Side-chain preferences of a nanobody directed at an Aeromonas DUF4377 protein

The target is a DUF4377 domain-containing protein from Aeromonas. Its site combines strands and loops, with hydrophobic side chains lying among polar and charged ones.

Target sequence: MKAPMLLCSALLLSACQSTPATETLYIQDKLADCVGVAPMKCMQVRSQPGESWTLFYQQIEGFTFEPGFRYQLEVRTEQLTDVPADASSVRYQLIKVVSKEAAR

Starting nanobody sequence: QVQLVESGGGVVQPGRSLRLSCAASGFTISYENTGWYRQAPGKQRELVASIWTSLGQTYYADSVKGRFTISRDNSKNTMYLQMNSLKPEDTAVYYCAKYFVTPSGEILYVWGQGTQVTVSS

Here is the predicted structure of the unmutated complex.
């Protein structure tokens, strides 16, 4: 009786995506003029080094911006479902400050 | 479950003061952009004052600068509008709101029910 040994497949590695989405945000050391509900100052952000800075109109819960520092943050994002239908609202929550460097 | 409840409106004579309160539930007010709007009869709703959470920035409409003060008490999850030197032109329904500015610049609101302020002799 021959019994070929079947390979134990490690195909059970696909259970991934149960954690909330996280992403890196880079924060510029200066605020820029922007227009939300009124003329205001906005943080400037980018997703990767070398990208152009863009105006950031949202809030990052748990983060207090200090002018004069560049930041790398790890943030959690959530889609909010209770807003009017034509736009998704994204909530940003600070996970940690990866770096905080004086801009000089 | 997000709610905003205004209180403190009433009928007052010109030159008097009122303090409006906006009690928030279902969210933490210190993490949100919030503001006071008003709507007079036959007029569009207009921004009166707002506070931008990330730096505590405030905005006041020109018609209320120097007379109105927006503030928050984070321990009570409540926003206030102190209205001094009230004028008949300040007569309106006052609404508190939280708002969210999308990446495309669209503004989305959650409104309170409103509280009537009437300034008349």
């Amino acid at each position: 009786m021959k019994a070929p040994m079947l390979l134990c497949s490690a195909l059970l590695l696909s259970a991934c995506q149960s954690t909330p989405a996280t992403e890196t945000l880079y924060i510029q050391d200066k605020l820029a003029d922007c227009v939300g509900v009124a003329p205001m100052k906005c943080m400037q952000v980018r997703s990767q080094p070398g990208e152009s800075w863009t105006l950031f109109y949202q809030q990052i819960e748990g983060f207090t911006f200090e002018p004069g520092f560049r930041y790398q943050l790890e943030v959690r994002t959530e889609q909010l479902t209770d807003v009017p239908a034509d736009a998704s609202s994204v909530r940003y929550q600070l996970i940690k400050v990866v770096s905080k460097e004086a801009a000089r | 479950q997000v709610q905003l409840v205004e209180s403190g409106g009433g009928v007052v004579q010109p030159g008097r003061s009122l303090r409006l309160s906006c009690a928030a539930s279902g969210f933490t007010i210190s993490y949100e952009n919030t503001g006071w709007y008003r709507q007079a009869p036959g007029k569009q709703r207009e921004l009166v004052a707002s506070i931008w959470t990330s730096l505590g920035q405030t905005y006041y409409a020109d018609s209320v600068k120097g007379r109105f003060t927006i503030s928050r008490d984070n321990s009570k999850n409540t926003m206030y509008l102190q209205m001094n030197s009230l004028k008949p032109e300040d007569t309106a329904v006052y609404y508190c709101a939280k708002y969210f500015v999308t990446p495309s610049g669209e503004i989305l609101y959650v409104w309170g029910q409103g509280t009537q302020v009437t300034v008349s002799s």

All structures and effects reported here are computed, not measured. Numbering is sequential along each chain, not by an antibody scheme, and residues are the binder's unless marked as the target's. Each mutant derives from the current lead, initially the starting nanobody, and is compared with it.

1. Mutating valine 101 and proline 103 to alanine, both in CDR3, ranks the mutant below the current lead. Ala101 still meets target Tyr57 and Ala103 only grazes target Gln58, while Trp52 loses target Tyr57 and Leu55 loses target Phe65. The disturbance thus appears to reach CDR2.

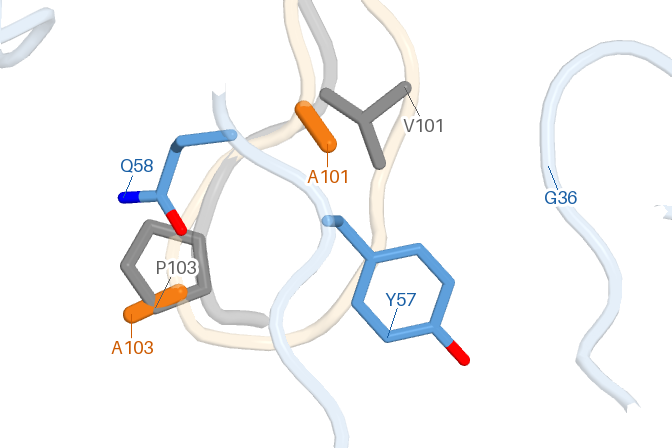
Valine 101 and proline 103 to alanine near target Tyr57 and Gln58, with old side chains gray, new ones orange and target residues blue. Dashes in these pictures mark polar contacts in a single prediction; the text counts only contacts that most of the models share.

2. In silico, valine 101 to leucine with tyrosine 109 to isoleucine, in CDR3, should lower affinity. Position 101 keeps target Tyr57 and position 109 still just brushes target Val37. Trp52 again loses target Tyr57, perhaps because leucine's different branching disturbs their packing.

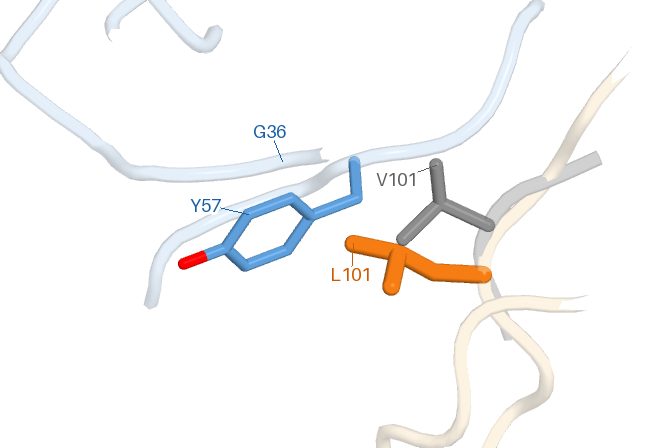
Valine 101 to leucine, beside target Gly36 and Tyr57.

3. With tryptophan 52 to glutamine and glutamine 57 to lysine in CDR2, plus isoleucine 107 to methionine in CDR3, one would expect weaker binding. In the lead, Trp52 covers target Met40 and Tyr57, Gln57 hydrogen-bonds to the target Lys41 backbone, and Ile107 meets target Val37. The mutant cannot be placed reliably, so loss of the aromatic surface is only a possible cause.

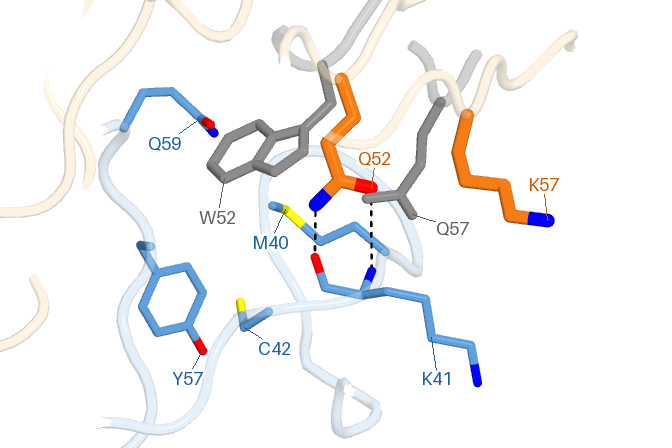
Tryptophan 52 to glutamine and glutamine 57 to lysine, with target Met40, Lys41 and Tyr57.

4. Combining serine 50 to arginine and tyrosine 59 to histidine in CDR2 with leucine 108 to threonine in CDR3 is predicted to be strongly detrimental. Ser50 originally skims target Val37 and Met40, Tyr59 rests on target Ala38, and Leu108 on target Pro84 and Ala87. These nonpolar partners may suit the more polar replacements poorly, although the new binding geometry is uncertain.

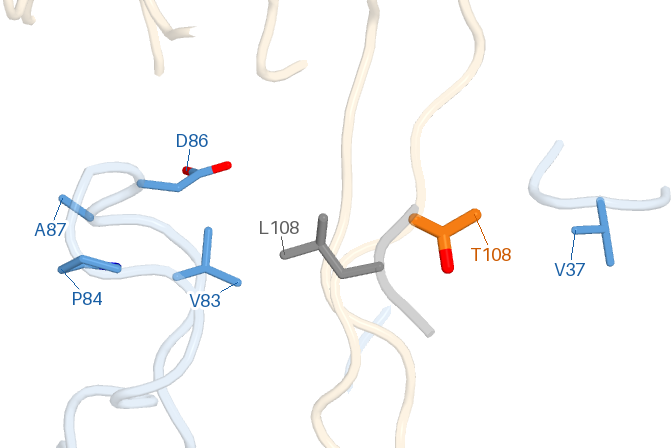
Leucine 108 to threonine, with target Pro84 and Ala87.

5. Following leucine 55 to glycine in CDR2 and tyrosine 99 to leucine in CDR3, the nanobody is expected to bind far less tightly. Glycine removes the side chain lying against target Leu31 and Phe65, and leucine replaces the ring on target Val37. Lost hydrophobic burial is plausible, but no dependable arrangement of the complex emerges.

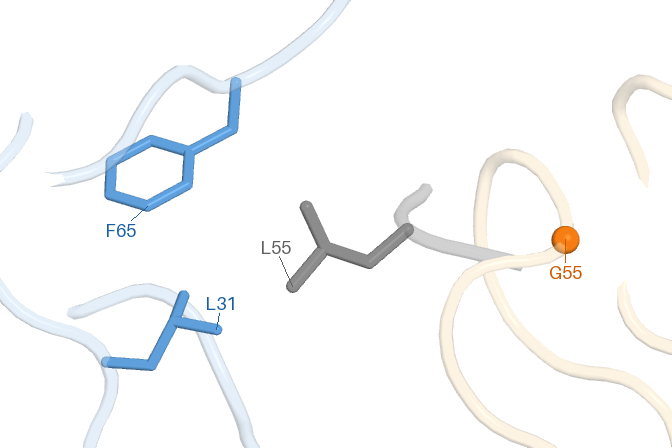
Leucine 55 to glycine near target Leu31 and Phe65, with the mutant overlaid on the lead's pose.

6. Introducing leucine 55 to phenylalanine, tyrosine 59 to isoleucine and, in CDR3, threonine 102 to tyrosine decreases predicted affinity. Phe55 adds target Met43 to its partners, Ile59 exchanges target Ala38 for Met40, and Tyr102 firms up a marginal contact with target Ala87. This added packing does not explain the decline.

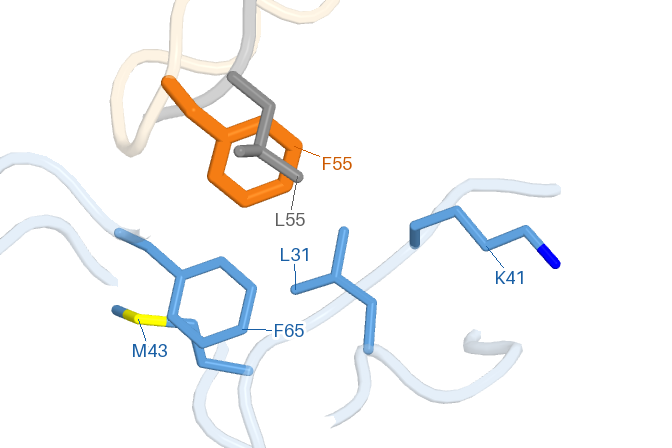
Leucine 55 to phenylalanine, among target Leu31, Met43 and Phe65.

7. Glutamate 32 to arginine in CDR1 with phenylalanine 100 to histidine in CDR3 ranks about level with the current lead, which is retained. Previously unengaged, position 32 forms salt bridges with target Glu61 and Asp82. His100 trades target Gln58 for Leu80 and Val83, and hydrogen-bonds to target Ser89. Repulsion between Arg32 and nearby target Arg91 may offset these gains.

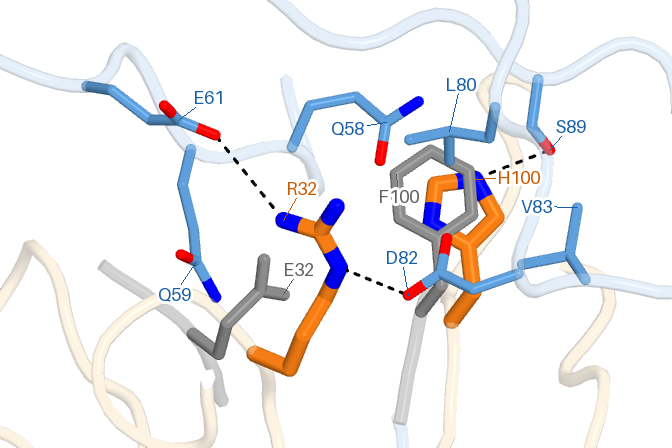
Phenylalanine 100 to histidine and glutamate 32 to arginine, with target Glu61, Asp82 and Ser89.

8. In silico, tyrosine 31 to phenylalanine in CDR1 with threonine 102 to arginine should scarcely alter affinity. Phe31 keeps target Glu61 and adds target Arg91, while Arg102 hydrogen-bonds to the target Asp86 backbone. Trp52 shifts from target Tyr57 to target Val37 and Ala38, suggesting rearrangement without net benefit. Neither mutation is kept.

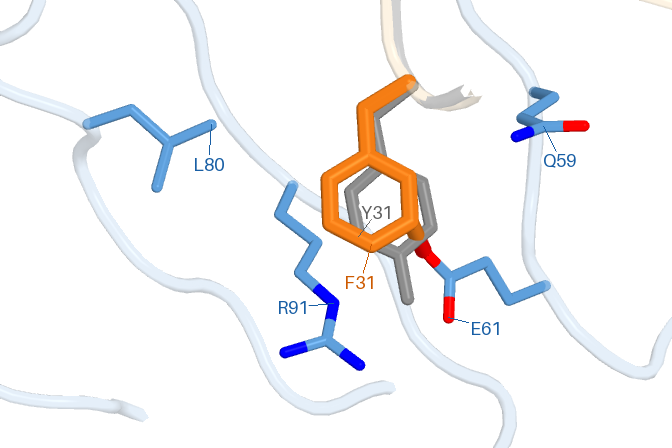
Tyrosine 31 to phenylalanine near target Glu61 and Arg91, with the lead overlaid on the mutant's pose.

9. One would expect the mutant combining valine 101 to leucine and leucine 108 to glutamate to bind more weakly. Its placement is unresolved, but a carboxylate seems ill suited to replace leucine against target Pro84 and Ala87, near acidic target Asp86. Leu101, also present in mutant 2, may contribute.

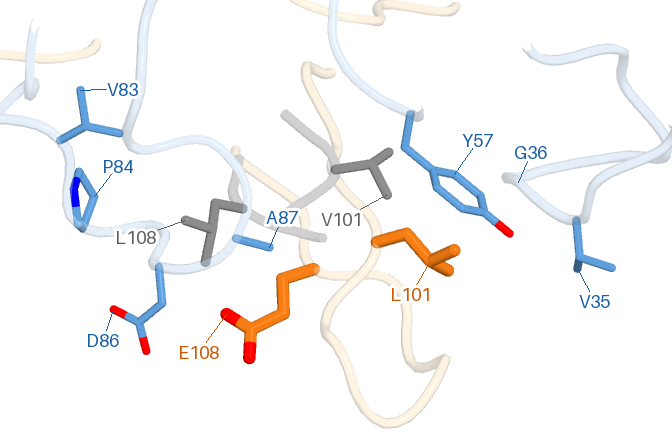
Valine 101 to leucine and leucine 108 to glutamate, with target Tyr57, Pro84 and Asp86.

10. For predicted binding, valine 101 to isoleucine with leucine 108 to tyrosine is beneficial. Isoleucine preserves valine's branching and its contact with target Tyr57 while reaching target Gly36. Tyr108 presents a broader face to target Pro84 and Ala87, and aromatic rings often pair well with proline. Elsewhere, Glu32 gains a salt bridge to target Arg91 and Phe100 reaches target Leu80. Both mutations enter the lead.

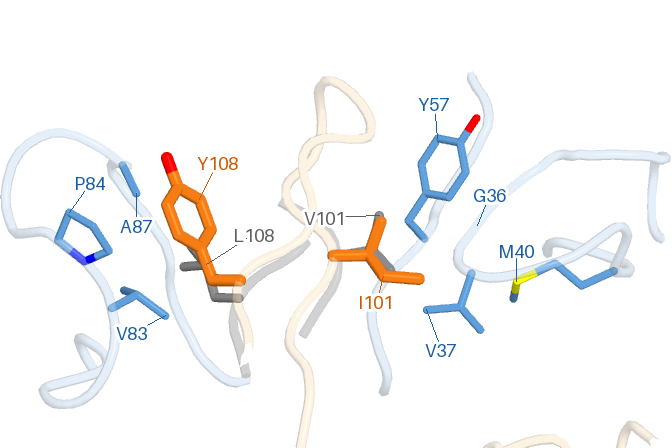
Valine 101 to isoleucine and leucine 108 to tyrosine, with target Gly36, Tyr57 and Pro84.

11. Following tryptophan 52 to tyrosine and phenylalanine 100 to tyrosine, the nanobody is predicted to bind more tightly. Tyr52 keeps target Met40 and hydrogen-bonds to the backbone of target Val37 and Ala38. Tyr100 retains its packing and adds hydrogen bonds to target Gln58 and the target Val90 backbone. The hydroxyls plausibly add polar anchoring to aromatic contact, although Tyr31 and Asn33 lose hydrogen bonds. Both mutations are carried forward.

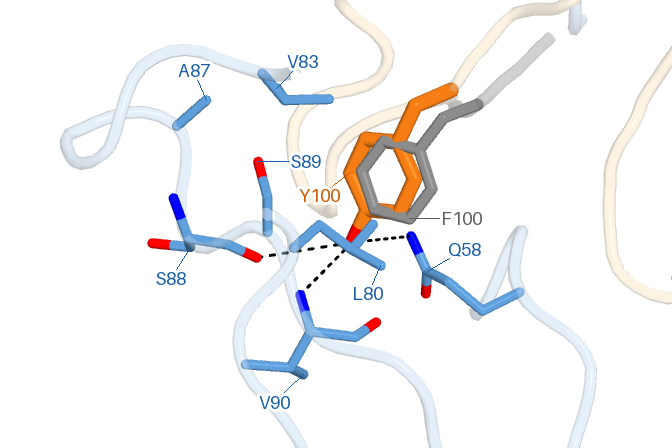
Phenylalanine 100 to tyrosine, among target Gln58, Leu80, Val83 and Val90.

12. Reverting tyrosine 100 to phenylalanine and tyrosine 108 to leucine decreases computed affinity. Phe100 lacks the hydrogen bonds and settles against target Ser88 and Val90, while Leu108 leaves target Val83, Pro84 and Ala87. Salt bridges to target Asp82 and Arg91 also disappear, suggesting that one or both tyrosines position this side of the interface.

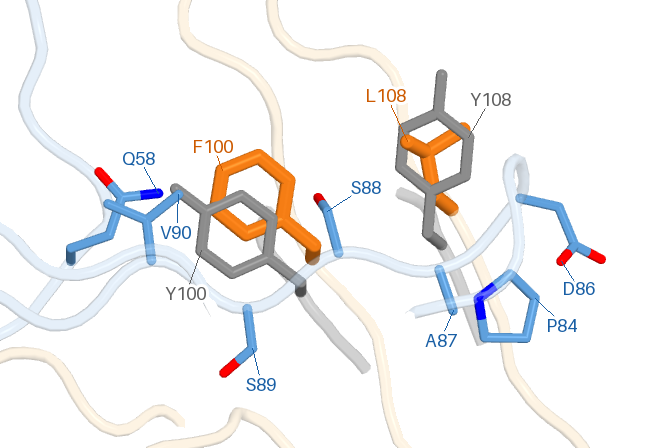
Tyrosine 100 to phenylalanine and tyrosine 108 to leucine, with target Pro84, Ser88 and Val90.

13. Isoleucine 101 to valine with glycine 105 to alanine, in CDR3, ranks roughly level with the current lead. Val101 preserves contact with target Gly36 and Tyr57 and the backbone hydrogen bond to target Gln58. Ala105 sits more fully against target Tyr57, possibly balancing CDR2 packing lost at target Met40 and Lys41. The lead is unchanged.

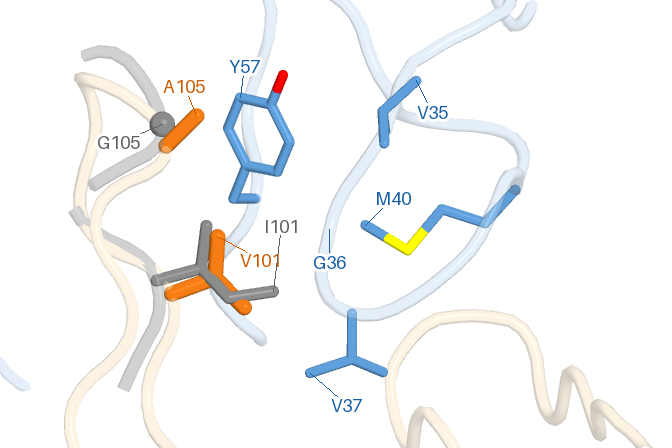
Isoleucine 101 to valine and glycine 105 to alanine, near target Gly36 and Tyr57.

14. In silico, isoleucine 101 to arginine with proline 103 to methionine should lower affinity. Arg101 retains target Tyr57 but loses target Gly36 and the backbone hydrogen bond to target Gln58. Met103 finds no lasting partner where proline lightly touched the target. The added charge or a less constrained loop could be responsible.

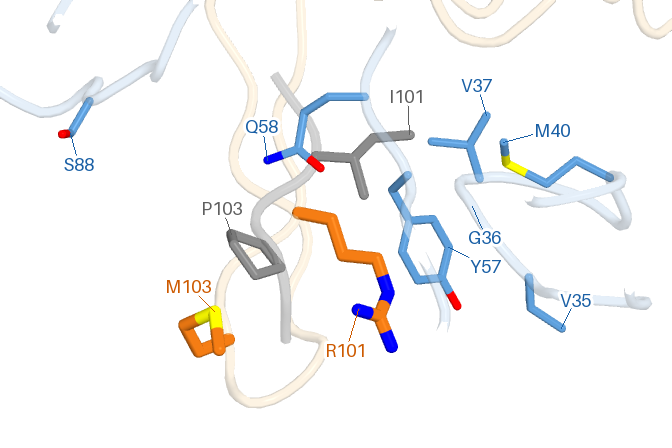
Isoleucine 101 to arginine and proline 103 to methionine, near target Gly36, Tyr57 and Gln58.

15. With glutamate 32 to aspartate, isoleucine 101 to valine and isoleucine 107 to threonine, one would expect weaker binding. The shorter Asp32 loses the salt bridge to target Arg91, and the smaller, polar Thr107 hardly reaches target Val37. Val101 keeps its contacts, making the other mutations likelier causes.

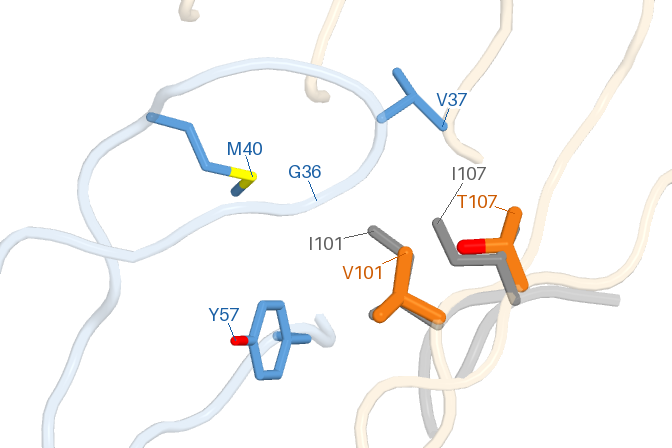
Isoleucine 101 to valine and isoleucine 107 to threonine, near target Val37 and Tyr57.

16. Tyrosine 31 to asparagine, glutamate 32 to aspartate and, in CDR2, serine 54 to proline are together predicted to be beneficial. Asn31 hydrogen-bonds to target Glu61, which tyrosine only lay against. Pro54 turns serine's glancing contacts into packing against target Gln58 and Gln59, and may stiffen its loop. The salt bridge to target Arg91 and the Tyr100 hydrogen bond to target Gln58 are lost, so neither seems essential. All three mutations join the lead.

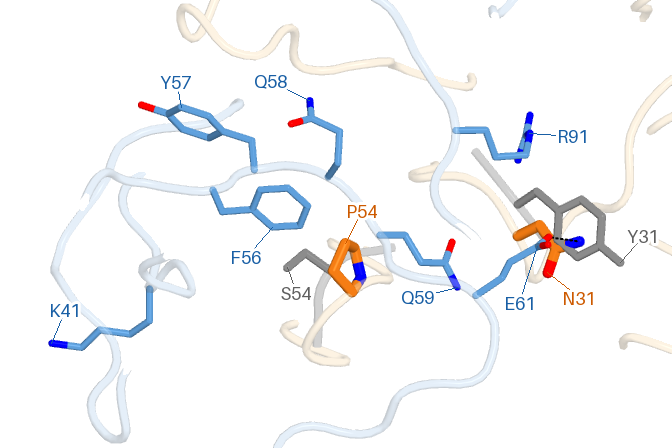
Serine 54 to proline and tyrosine 31 to asparagine, with target Gln58, Gln59 and Glu61.

17. Following serine 50 to asparagine and tyrosine 99 to histidine, the nanobody is expected to bind far less tightly. Both new residues contact target Val37, but Tyr52 loses its packing with target Tyr57, and Pro54 with target Gln58 and Gln59. Polar groups pressed against the valine may displace CDR2.

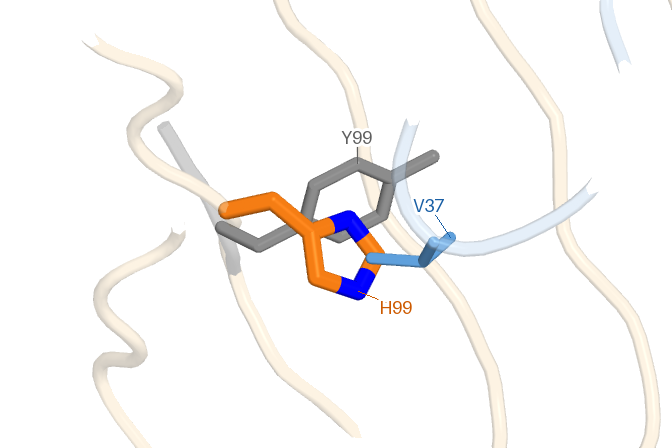
Tyrosine 99 to histidine, beside target Val37.

The best design is mutant 16, which ranks far above the start and has a confidently predicted interface. It accumulates Asn31, Asp32, Tyr52, Pro54, Tyr100, Ile101 and Tyr108.

Final sequence: QVQLVESGGGVVQPGRSLRLSCAASGFTISNDNTGWYRQAPGKQRELVASIYTPLGQTYYADSVKGRFTISRDNSKNTMYLQMNSLKPEDTAVYYCAKYYITPSGEIYYVWGQGTQVTVSS

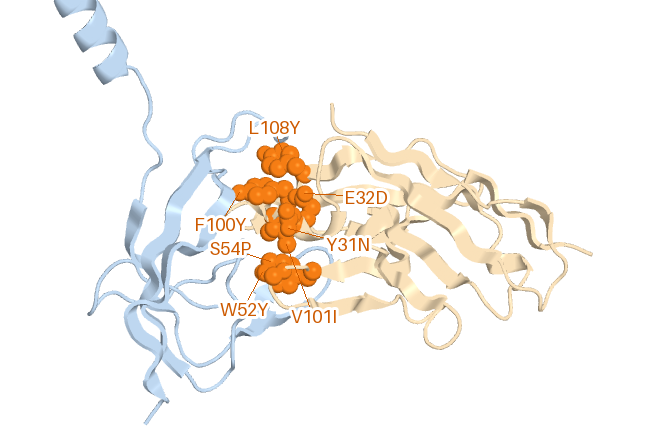
The final complex, with the target pale blue, the binder pale orange and side chains that differ from the start as orange spheres.

Because the mutations come in groups, individual preferences remain inferences. The predictions favor tyrosines at 52, against target Met40 and Tyr57, at 100, against target Leu80, Val83 and the Val90 backbone, and at 108, against target Pro84. They also favor isoleucine or valine at 101 beside target Tyr57, prolines at 54 and 103 beside target Gln58, and a hydrogen-bonding asparagine at 31 facing target Glu61.

Among unchanged positions, the predictions favor keeping Leu55 against target Leu31 and Phe65, and a nonpolar enclosure of target Val37 by Leu47, Tyr99, Ile107 and Tyr109. Gln57 at the target Lys41 backbone and Lys98 at target Asp82 supply polar anchors. The predictions disfavor combinations that put larger polar residues at 50, leucine or arginine at 101, or small or polar aliphatic side chains in place of the hydrophobic contacts at 52, 55, 107 and 108.